Student: The target is an Hpt domain-containing protein from Pseudomonadaceae, and the binder is an 80-residue minibinder.
Target sequence: MSDALPDLDDDVLAALRELMQDDYPLLVDTFTRDAELRLRQLQSHLQDSDWRALRYSAHSFKGSCGNMGALALQELCLQVEVAADSADEATVRALLSQMHTDFQRVADRLRCA
Starting binder sequence: MKKIIKKLIEVLKRYAKIDKVVEASEEDEEKAEEYIKELEEIVEEIEEEEDEEKEKVYQLLRIIMNFADNMREYLREERN
All structures here are modelled, and every effect on binding comes from computed scoring of the interface, not from an experiment. Take Ile5→Ala first. Ile5 sits on the binder's first helix and only grazes target Leu19. What does trimming it do?

Tutor: The change is predicted to be neutral, so the parent sequence stays as it is. Ala5 still rests against target Leu19, and binder Leu60 now reaches that leucine too, while Lys56 lets go of it. Ile5 had little contact to lose, which probably explains the small effect.

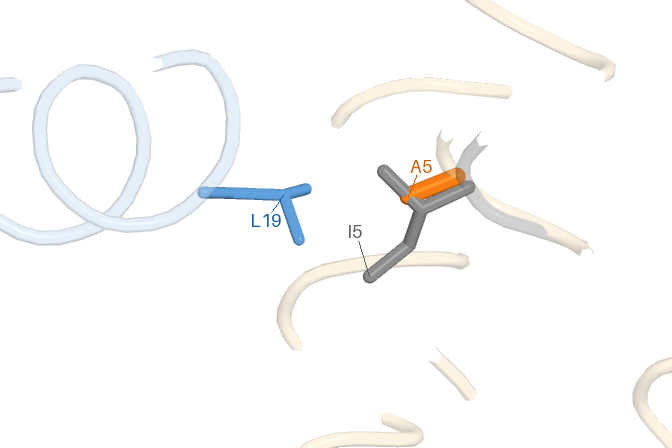
Close-up of Ile5→Ala, with the old side chain in gray, the new one in orange and target Leu19 in blue. Only one of the repeated predictions is pictured each time, with dashes for its possible hydrogen bonds; the text follows the consensus of the predictions, so the two can differ.

Student: Next is Ala16→Gly + Leu60→Gln + Arg62→Gly + Phe67→Tyr. Ala16, on helix 1, lies at the edge of target Leu26, Thr30 and Arg33. The others are on helix 3: Leu60 against Met20 and Leu27, Arg62 just near Asn67, and Phe67 against Leu27, Thr30, Phe31 and Asp34.

Tutor: This mutant is predicted to be strongly deleterious, and the parent sequence is kept. The model finds no reliable placement for it, so there are no new contacts to read. A polar glutamine replacing Leu60 beside greasy target residues is a plausible problem, but the four changes cannot be separated.

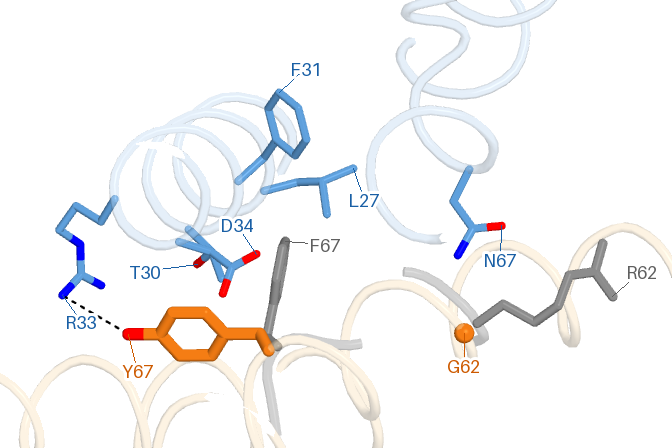
Close-up of Phe67→Tyr and Arg62→Gly, with target Leu27, Thr30, Phe31, Arg33, Asp34 and Asn67.

Student: What about Lys13→Ser + Gln59→Met + Phe67→Val + Glu73→Gln? Lys13 forms a salt bridge with target Asp23 and lies along Leu26. Gln59 contacts Asn67 and its side chain hydrogen-bonds to that residue's backbone. Phe67 has the contacts just described, and Glu73 is only loosely near target Tyr56.

Tutor: It is predicted to be deleterious, so none of it is carried forward. Ser13 loses the salt bridge and hardly meets Leu26. Met59 shifts to target Val12 and Leu16, giving up its hydrogen bond. Val67 keeps Thr30 and Asp34 but loses Leu27 and Phe31, while Gln73 gains contact and a hydrogen bond with Tyr56. Binder Asn66 also loses its hydrogen bond to target Asn67. The missing charge pair and the smaller side chain at 67 may both contribute.

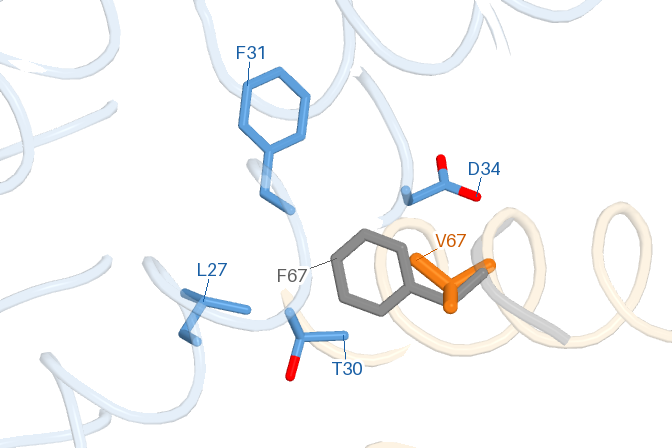
Close-up of Phe67→Val, with target Leu27, Thr30, Phe31 and Asp34.

Student: Now a single change, Ile9→Leu. Ile9 is on helix 1, against target Met20 and Asp23. Leucine is the same size and just as greasy.

Tutor: Even so, the change is predicted to be deleterious, and isoleucine stays. Leu9 meets the same two target residues. Elsewhere, Leu60 gains Leu19, Lys56 loses it, and Asn66 loses its hydrogen bond to target Asn67. These modest shifts don't clearly explain the result; a difference in side-chain shape is only a guess.

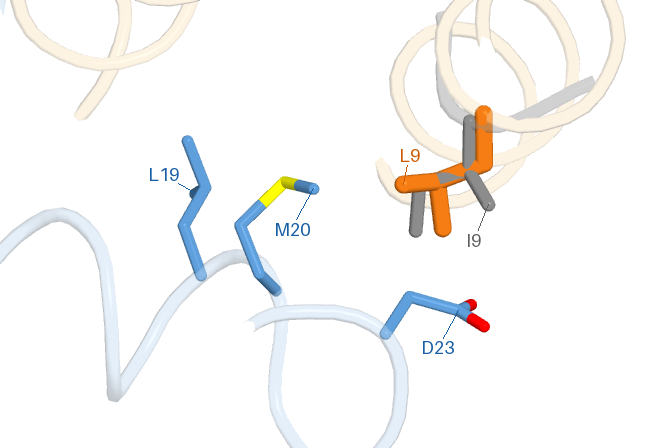
Close-up of Ile9→Leu, with target Leu19, Met20 and Asp23.

Student: Glu53→Pro looks bold, since position 53 is on helix 3 and proline often disturbs helices. The glutamate sits close to target Glu18, a like charge.

Tutor: The change is predicted to be neutral, and the parent sequence is unchanged. Pro53 has no lasting contact with the target, though Leu60 picks up Leu19. Glu53 made no favorable contact, so there was probably little to lose.

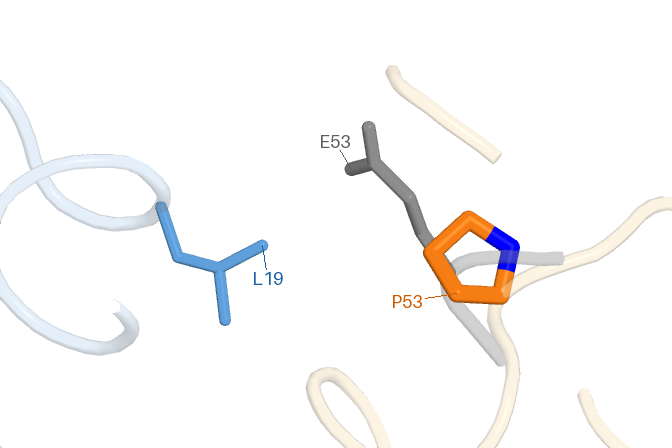
Close-up of Glu53→Pro, with target Leu19.

Student: Then four on helix 1: Ile5→Val + Ile9→Val + Leu12→Glu + Lys13→Gly. Leu12 lies against target Leu26, Leu27 and Thr30; the other three have the contacts we've covered.

Tutor: This mutant is predicted to be strongly deleterious and is dropped. Its modelled position is too uncertain to describe contacts. A charged Glu12 facing two target leucines is a likely suspect, yet the loss of Lys13 came with it, so the blame stays shared.

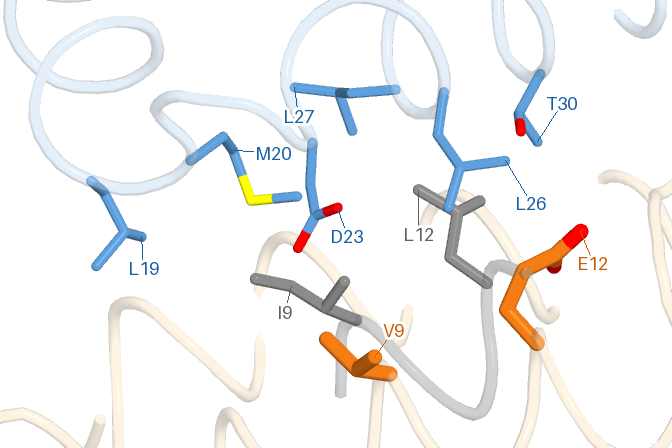
Close-up of Leu12→Glu and Ile9→Val, with target Leu19, Met20, Asp23, Leu26, Leu27 and Thr30.

Student: How about Ile9→Val + Leu12→Tyr + Asp19→Ser + Leu60→Phe? Asp19, near the end of helix 1, forms a salt bridge with target Arg33. Ile9, Leu12 and Leu60 all face the greasy part of the target.

Tutor: Again the prediction is strongly deleterious, with no dependable pose, and the parent sequence stands. Tyr12 and Phe60 are both bulkier than the leucines they replace and may not fit, but nothing here isolates either one.

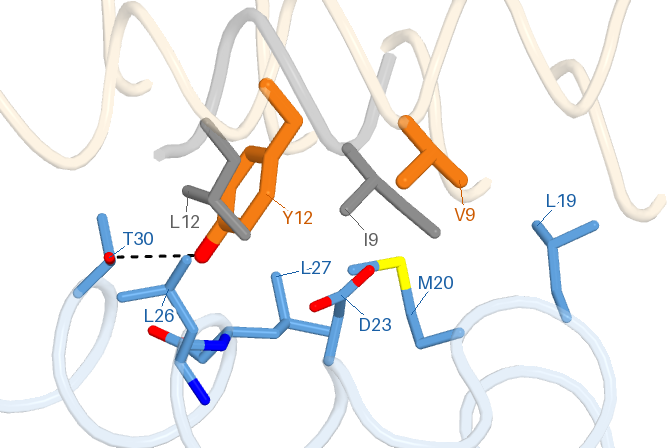
Close-up of Leu12→Tyr and Ile9→Val, with target Leu19, Met20, Asp23, Leu26, Leu27 and Thr30.

Student: Consider Ile5→Leu + Lys13→Ala + Glu53→Leu + Ile63→Val. Ile63 is on helix 3, against target Leu16, Asn67 and Met68. Lys13 still holds its salt bridge with Asp23.

Tutor: The mutant is predicted to be strongly deleterious, so all four residues revert. No trustworthy contacts can be read from the model. Ala13 cannot pair with Asp23, which may matter, though the combination doesn't prove it.

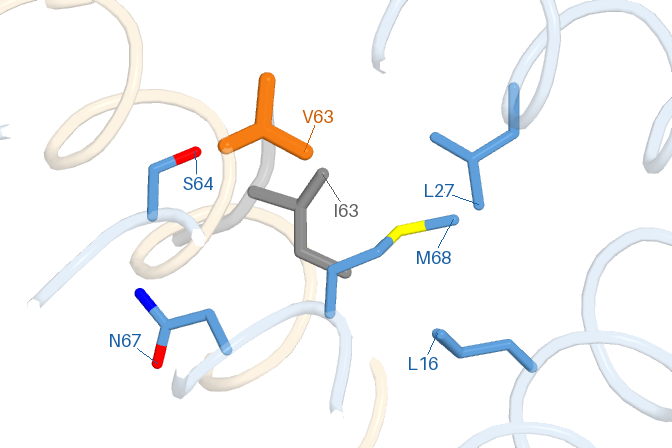
Close-up of Ile63→Val, laid onto the earlier design's pose, with target Leu16, Leu27, Ser64, Asn67 and Met68.

Student: Asp19→Gln, by itself, gives up the salt bridge with target Arg33. Is a neutral side chain enough there?

Tutor: The change is predicted to be beneficial, and Gln19 joins the parent sequence. Its side chain hydrogen-bonds to the backbone of target Thr30 and contacts both Thr30 and Arg33. Asn70 trades a hydrogen bond with Asp34 for one with Gln41, and Asn66 loses its bond to target Asn67. The longer, still polar side chain probably makes up for the lost charge pair.

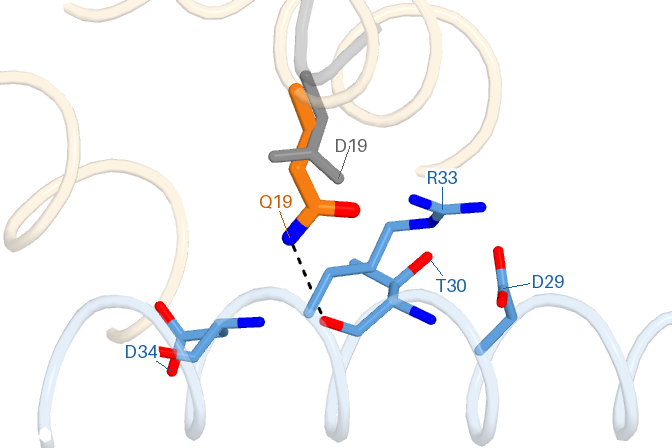
Close-up of Asp19→Gln, with target Asp29, Thr30, Arg33 and Asp34.

Student: On that new parent, Lys56→Ile. Lys56 is on helix 3, touching target Ala15 and Leu19 and forming a salt bridge with Glu18.

Tutor: It is predicted to be neutral, so Lys56 remains for now. Ile56 covers Ala15, Leu16 and Leu19, and binder Ile5, Val57 and Leu60 now meet Leu19 as well. In exchange, the salt bridge goes, Ile9 loses Met20 and Asn70 loses its bond to Gln41. Greasy contact gained and charge pairing lost may roughly cancel.

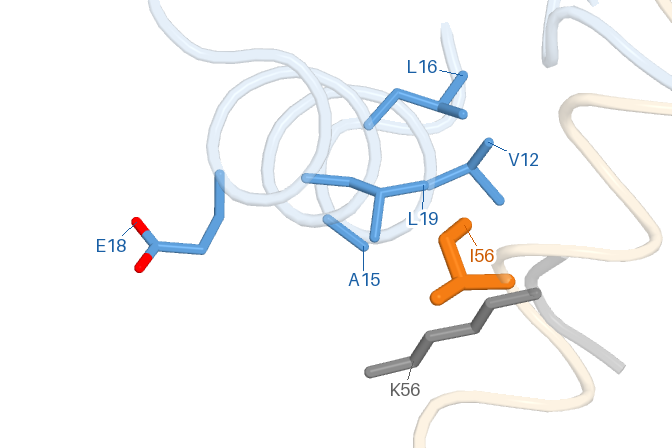
Close-up of Lys56→Ile, with target Val12, Ala15, Leu16, Glu18 and Leu19.

Student: The same change returns in company: Val22→Pro + Lys56→Ile + Gln59→Arg + Ala68→Val. Val22 is in a loop and Ala68 is on helix 3, neither touching the target. Gln59 hydrogen-bonds to the backbone of target Asn67.

Tutor: This mutant is predicted to be beneficial, and all four changes enter the parent sequence. Ile56 makes the same contacts as before. Arg59 lies against Val12 and Asn67, and its side chain hydrogen-bonds to the backbone of Gly66 and Asn67. Pro22 and Val68 still touch nothing. Since Lys56→Ile alone was neutral, the longer Arg59 is a reasonable candidate for the gain, but it was never tested alone.

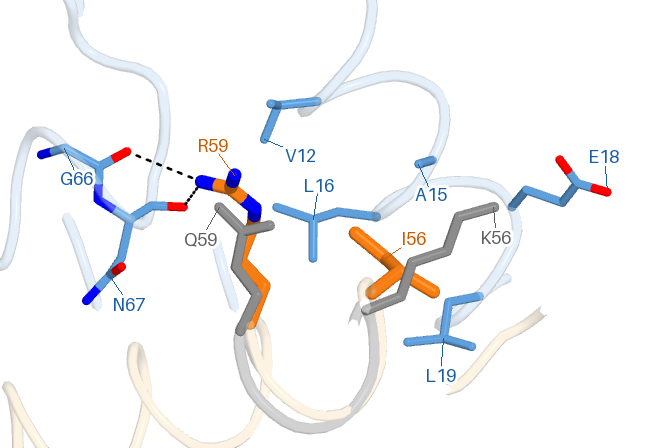
Close-up of Lys56→Ile and Gln59→Arg, with target Val12, Ala15, Leu16, Glu18, Leu19, Gly66 and Asn67.

Student: From there, Ile56→Ala + Val57→Ala + Arg59→Thr + Asp69→Val. Val57 now contacts target Leu19, and Asp69 touches nothing.

Tutor: The prediction is deleterious, and the parent sequence is retained. Ala56 keeps only Leu19, Ala57 has no contact, and Thr59 is left at the fringe of Leu16 and Asn67. Arg62 and Asn66 also lose their hydrogen bonds to target Asn67, though Ile9 regains Met20. Smaller side chains covering less of the target would fit this result.

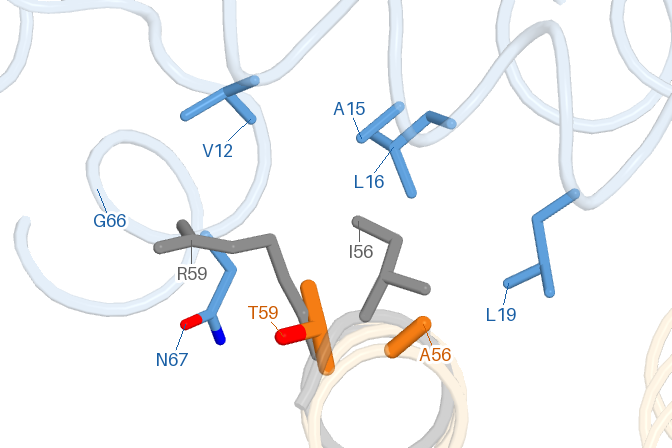
Close-up of Arg59→Thr and Ile56→Ala, with target Val12, Ala15, Leu16, Leu19, Gly66 and Asn67.

Student: What if position 59 becomes large and aromatic: Lys13→Asn + Gln19→Ser + Arg59→Trp + Asp69→Val? This also touches the salt bridge at 13 and the Thr30 hydrogen bond at 19.

Tutor: It is predicted to be deleterious and isn't kept. Trp59 covers Val12, Ala15 and Leu16 and still hydrogen-bonds to the backbone of Asn67. However, Ile56 loses Ala15 and Leu16, and Val57 loses Leu19. Asn13 touches Leu26 without the salt bridge, and Ser19 scarcely meets Arg33. Ile9 regains Met20 and Asn66 gains a bond to Arg38, but the bulky tryptophan may simply be taking its neighbors' places.

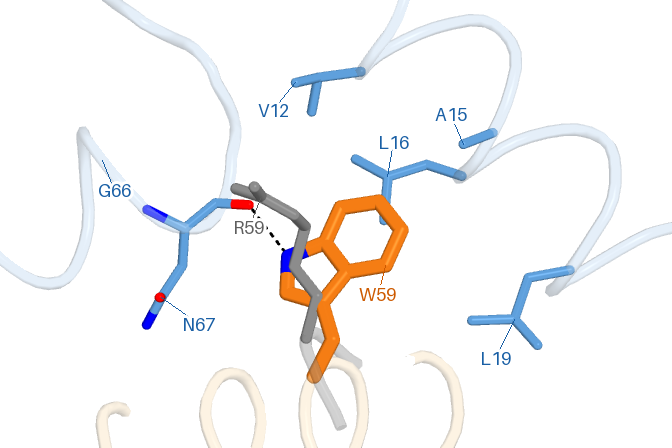
Close-up of Arg59→Trp, with target Val12, Ala15, Leu16, Leu19, Gly66 and Asn67.

Student: And Lys13→Leu + Ile56→Tyr + Arg59→Thr + Leu60→Tyr? In the current parent, Leu60 lies against target Leu19, Met20 and Leu27, next to Ile56's patch.

Tutor: This one is predicted to be strongly deleterious, and the model gives no firm pose. The parent sequence holds. Two tyrosines bring bulk and polar groups to a greasy surface, a likely difficulty, although Lys13 and Arg59 are lost at the same time.

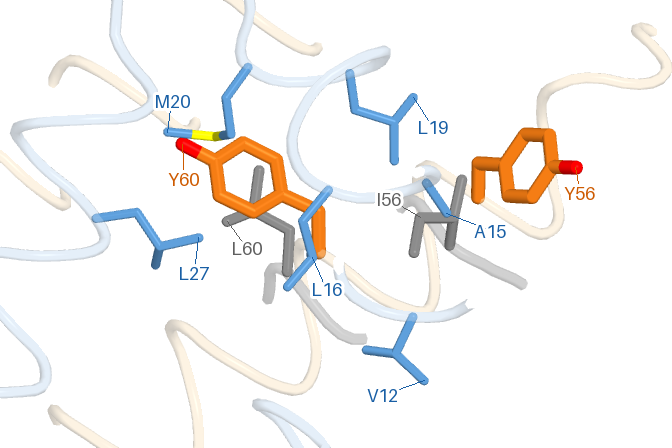
Close-up of Ile56→Tyr and Leu60→Tyr, with target Val12, Ala15, Leu16, Leu19, Met20 and Leu27.

Student: Farther along helix 3, Asn66 hydrogen-bonds to target Arg38 through its backbone, bonds to Asn67 and touches Ser64. Asn70 contacts Arg38 and bonds to Gln41. The mutant is Lys13→Asn + Arg59→Ser + Asn66→Gln + Asn70→Leu.

Tutor: It is predicted to be strongly deleterious, so none of these changes survives. With no reliable pose, the cause stays open. Leu70 cannot hydrogen-bond to Gln41 through its side chain, which may be part of it.

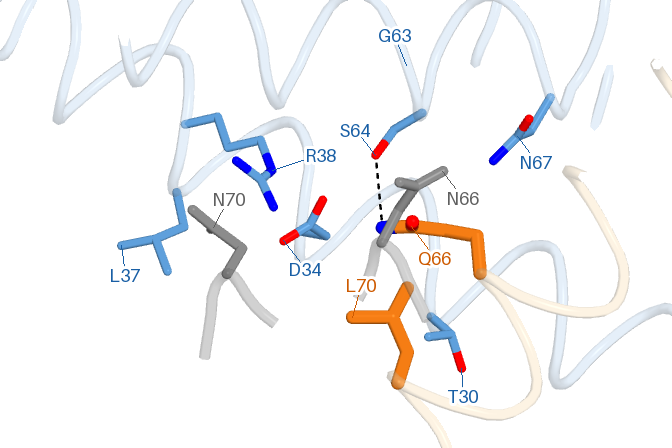
Close-up of Asn66→Gln and Asn70→Leu, with target Thr30, Asp34, Leu37, Arg38, Gly63, Ser64 and Asn67.

Student: Try Ile9→Phe + Glu53→Leu + Val57→Phe + Asn70→Gln. In the parent, Ile9 touches target Asp23, Val57 touches Leu19, and Glu53 is just within reach of Leu19.

Tutor: The mutant is predicted to be strongly deleterious, and the parent sequence is untouched. Its placement can't be trusted either. Two phenylalanines may be too large for the space, but that is an inference about a group of four.

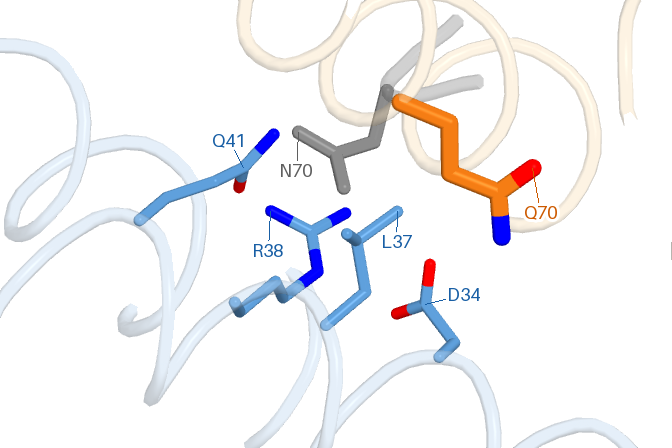
Close-up of Asn70→Gln, laid onto the earlier design's pose, with target Asp34, Leu37, Arg38 and Gln41.

Student: Ile63→Val appeared earlier in a group. What does it do alone, given that Ile63 touches target Leu16, Asn67 and Met68?

Tutor: Alone it is predicted to be neutral, and Ile63 stays. Val63 keeps Asn67 and Met68 but loses Leu16. It is only slightly smaller and equally greasy, so the tolerance makes sense. It also suggests that this change was not the main fault in the earlier group.

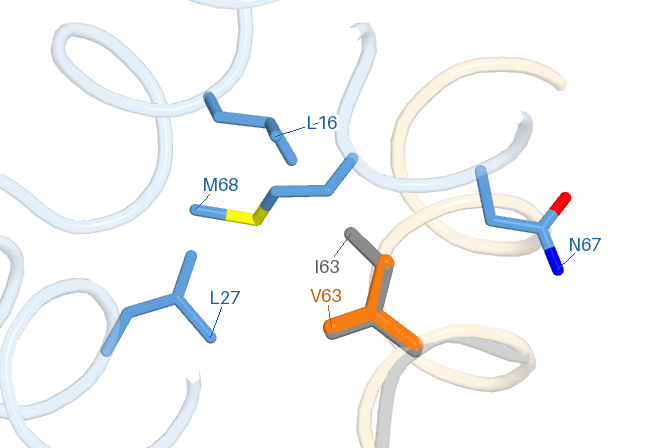
Close-up of Ile63→Val, with target Leu16, Leu27, Asn67 and Met68.

Student: Next, Ile5→Glu + Ile9→Arg + Gln19→Ser + Asn70→Met. An arginine at 9 could pair with target Asp23.

Tutor: It does in the model, yet the mutant is predicted to be deleterious and is set aside. Arg9 also touches Met20 and hydrogen-bonds to the backbone of Leu19. Glu5 remains against Leu19, Met70 spreads over Asp34, Leu37, Arg38 and Gln41, and Ala16 gains Leu26. Ser19, however, has no steady contact, and Met70 loses the bond to Gln41. Those losses may outweigh the gains, but the contacts don't settle it.

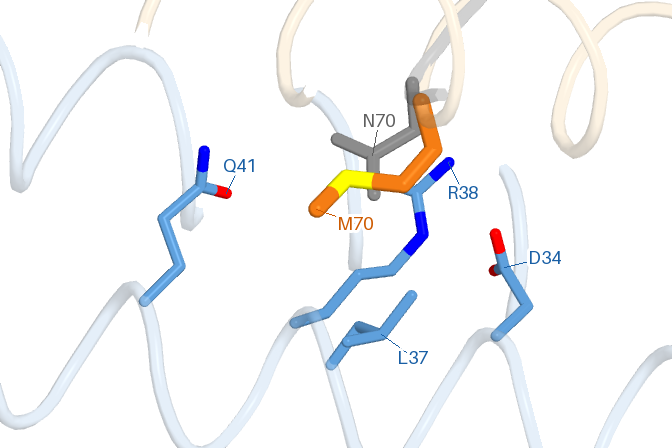
Close-up of Asn70→Met, with target Asp34, Leu37, Arg38 and Gln41.

Student: Last, Tyr58→Phe on helix 3, where the tyrosine touches nothing on the target.

Tutor: It is predicted to be neutral, and Tyr58 stays. Phe58 touches nothing either, which fits the lack of effect.

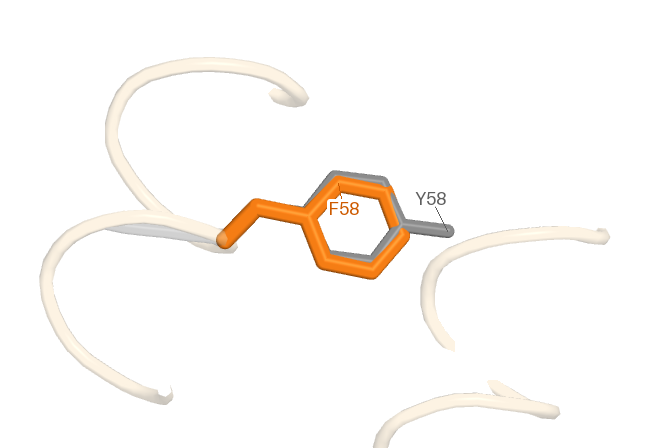
Close-up of Tyr58→Phe, with no target residue close enough to be drawn.

Student: So which design finishes as the best?

Tutor: The one carrying Asp19→Gln + Val22→Pro + Lys56→Ile + Gln59→Arg + Ala68→Val. Together these are predicted to be strongly beneficial relative to the start.
Final binder sequence: MKKIIKKLIEVLKRYAKIQKVPEASEEDEEKAEEYIKELEEIVEEIEEEEDEEKEIVYRLLRIIMNFVDNMREYLREERN

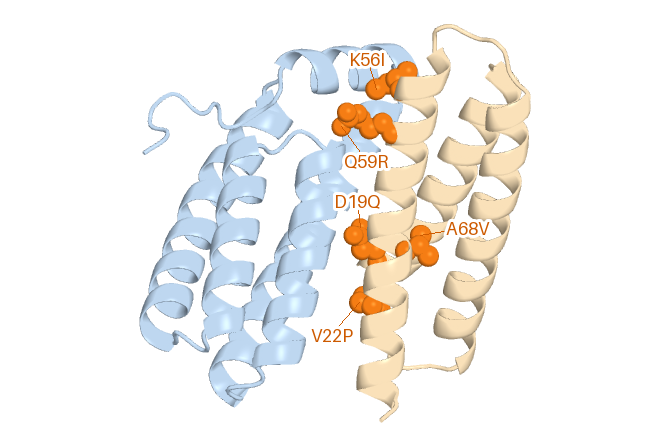
The whole final complex, with the target in pale blue, the binder in pale orange and the side chains that differ from the start as orange spheres.

Student: What does this target want from a binder, then?

Tutor: The predictions favor two binder helices that cover a greasy strip, with polar contacts around it. Binder Ile9, Leu12, Ile56, Leu60, Ile63 and Phe67 serve the strip, which includes target Leu16, Leu19, Met20, Leu26 and Leu27. Position 9 favors isoleucine, as even leucine alone is predicted to be worse. Position 63 accepts isoleucine or valine, and position 56 accepts lysine or isoleucine. At 12, 60 and 67, keep the original greasy side chains: every polar, bulkier or smaller replacement tried there sat in a losing group, so the warning is real but shared.

Around the strip, position 19 favors glutamine, long enough to hydrogen-bond to the backbone of Thr30; aspartate is predicted to be weaker, and serine appeared only in losing groups. Lysine at 13 suits target Asp23, and all five replacements tried were in losing groups. Arginine at 59 looks promising for the backbone of Gly66 and Asn67, though its benefit was never isolated. Asparagine at 66 and 70 is the safer choice on the same shared evidence.

Positions 5, 53 and 58 have room to vary, since one single change at each is predicted to be neutral. Above all, avoid putting charge or extra bulk into the greasy strip, and don't assume that more contacts mean stronger predicted binding.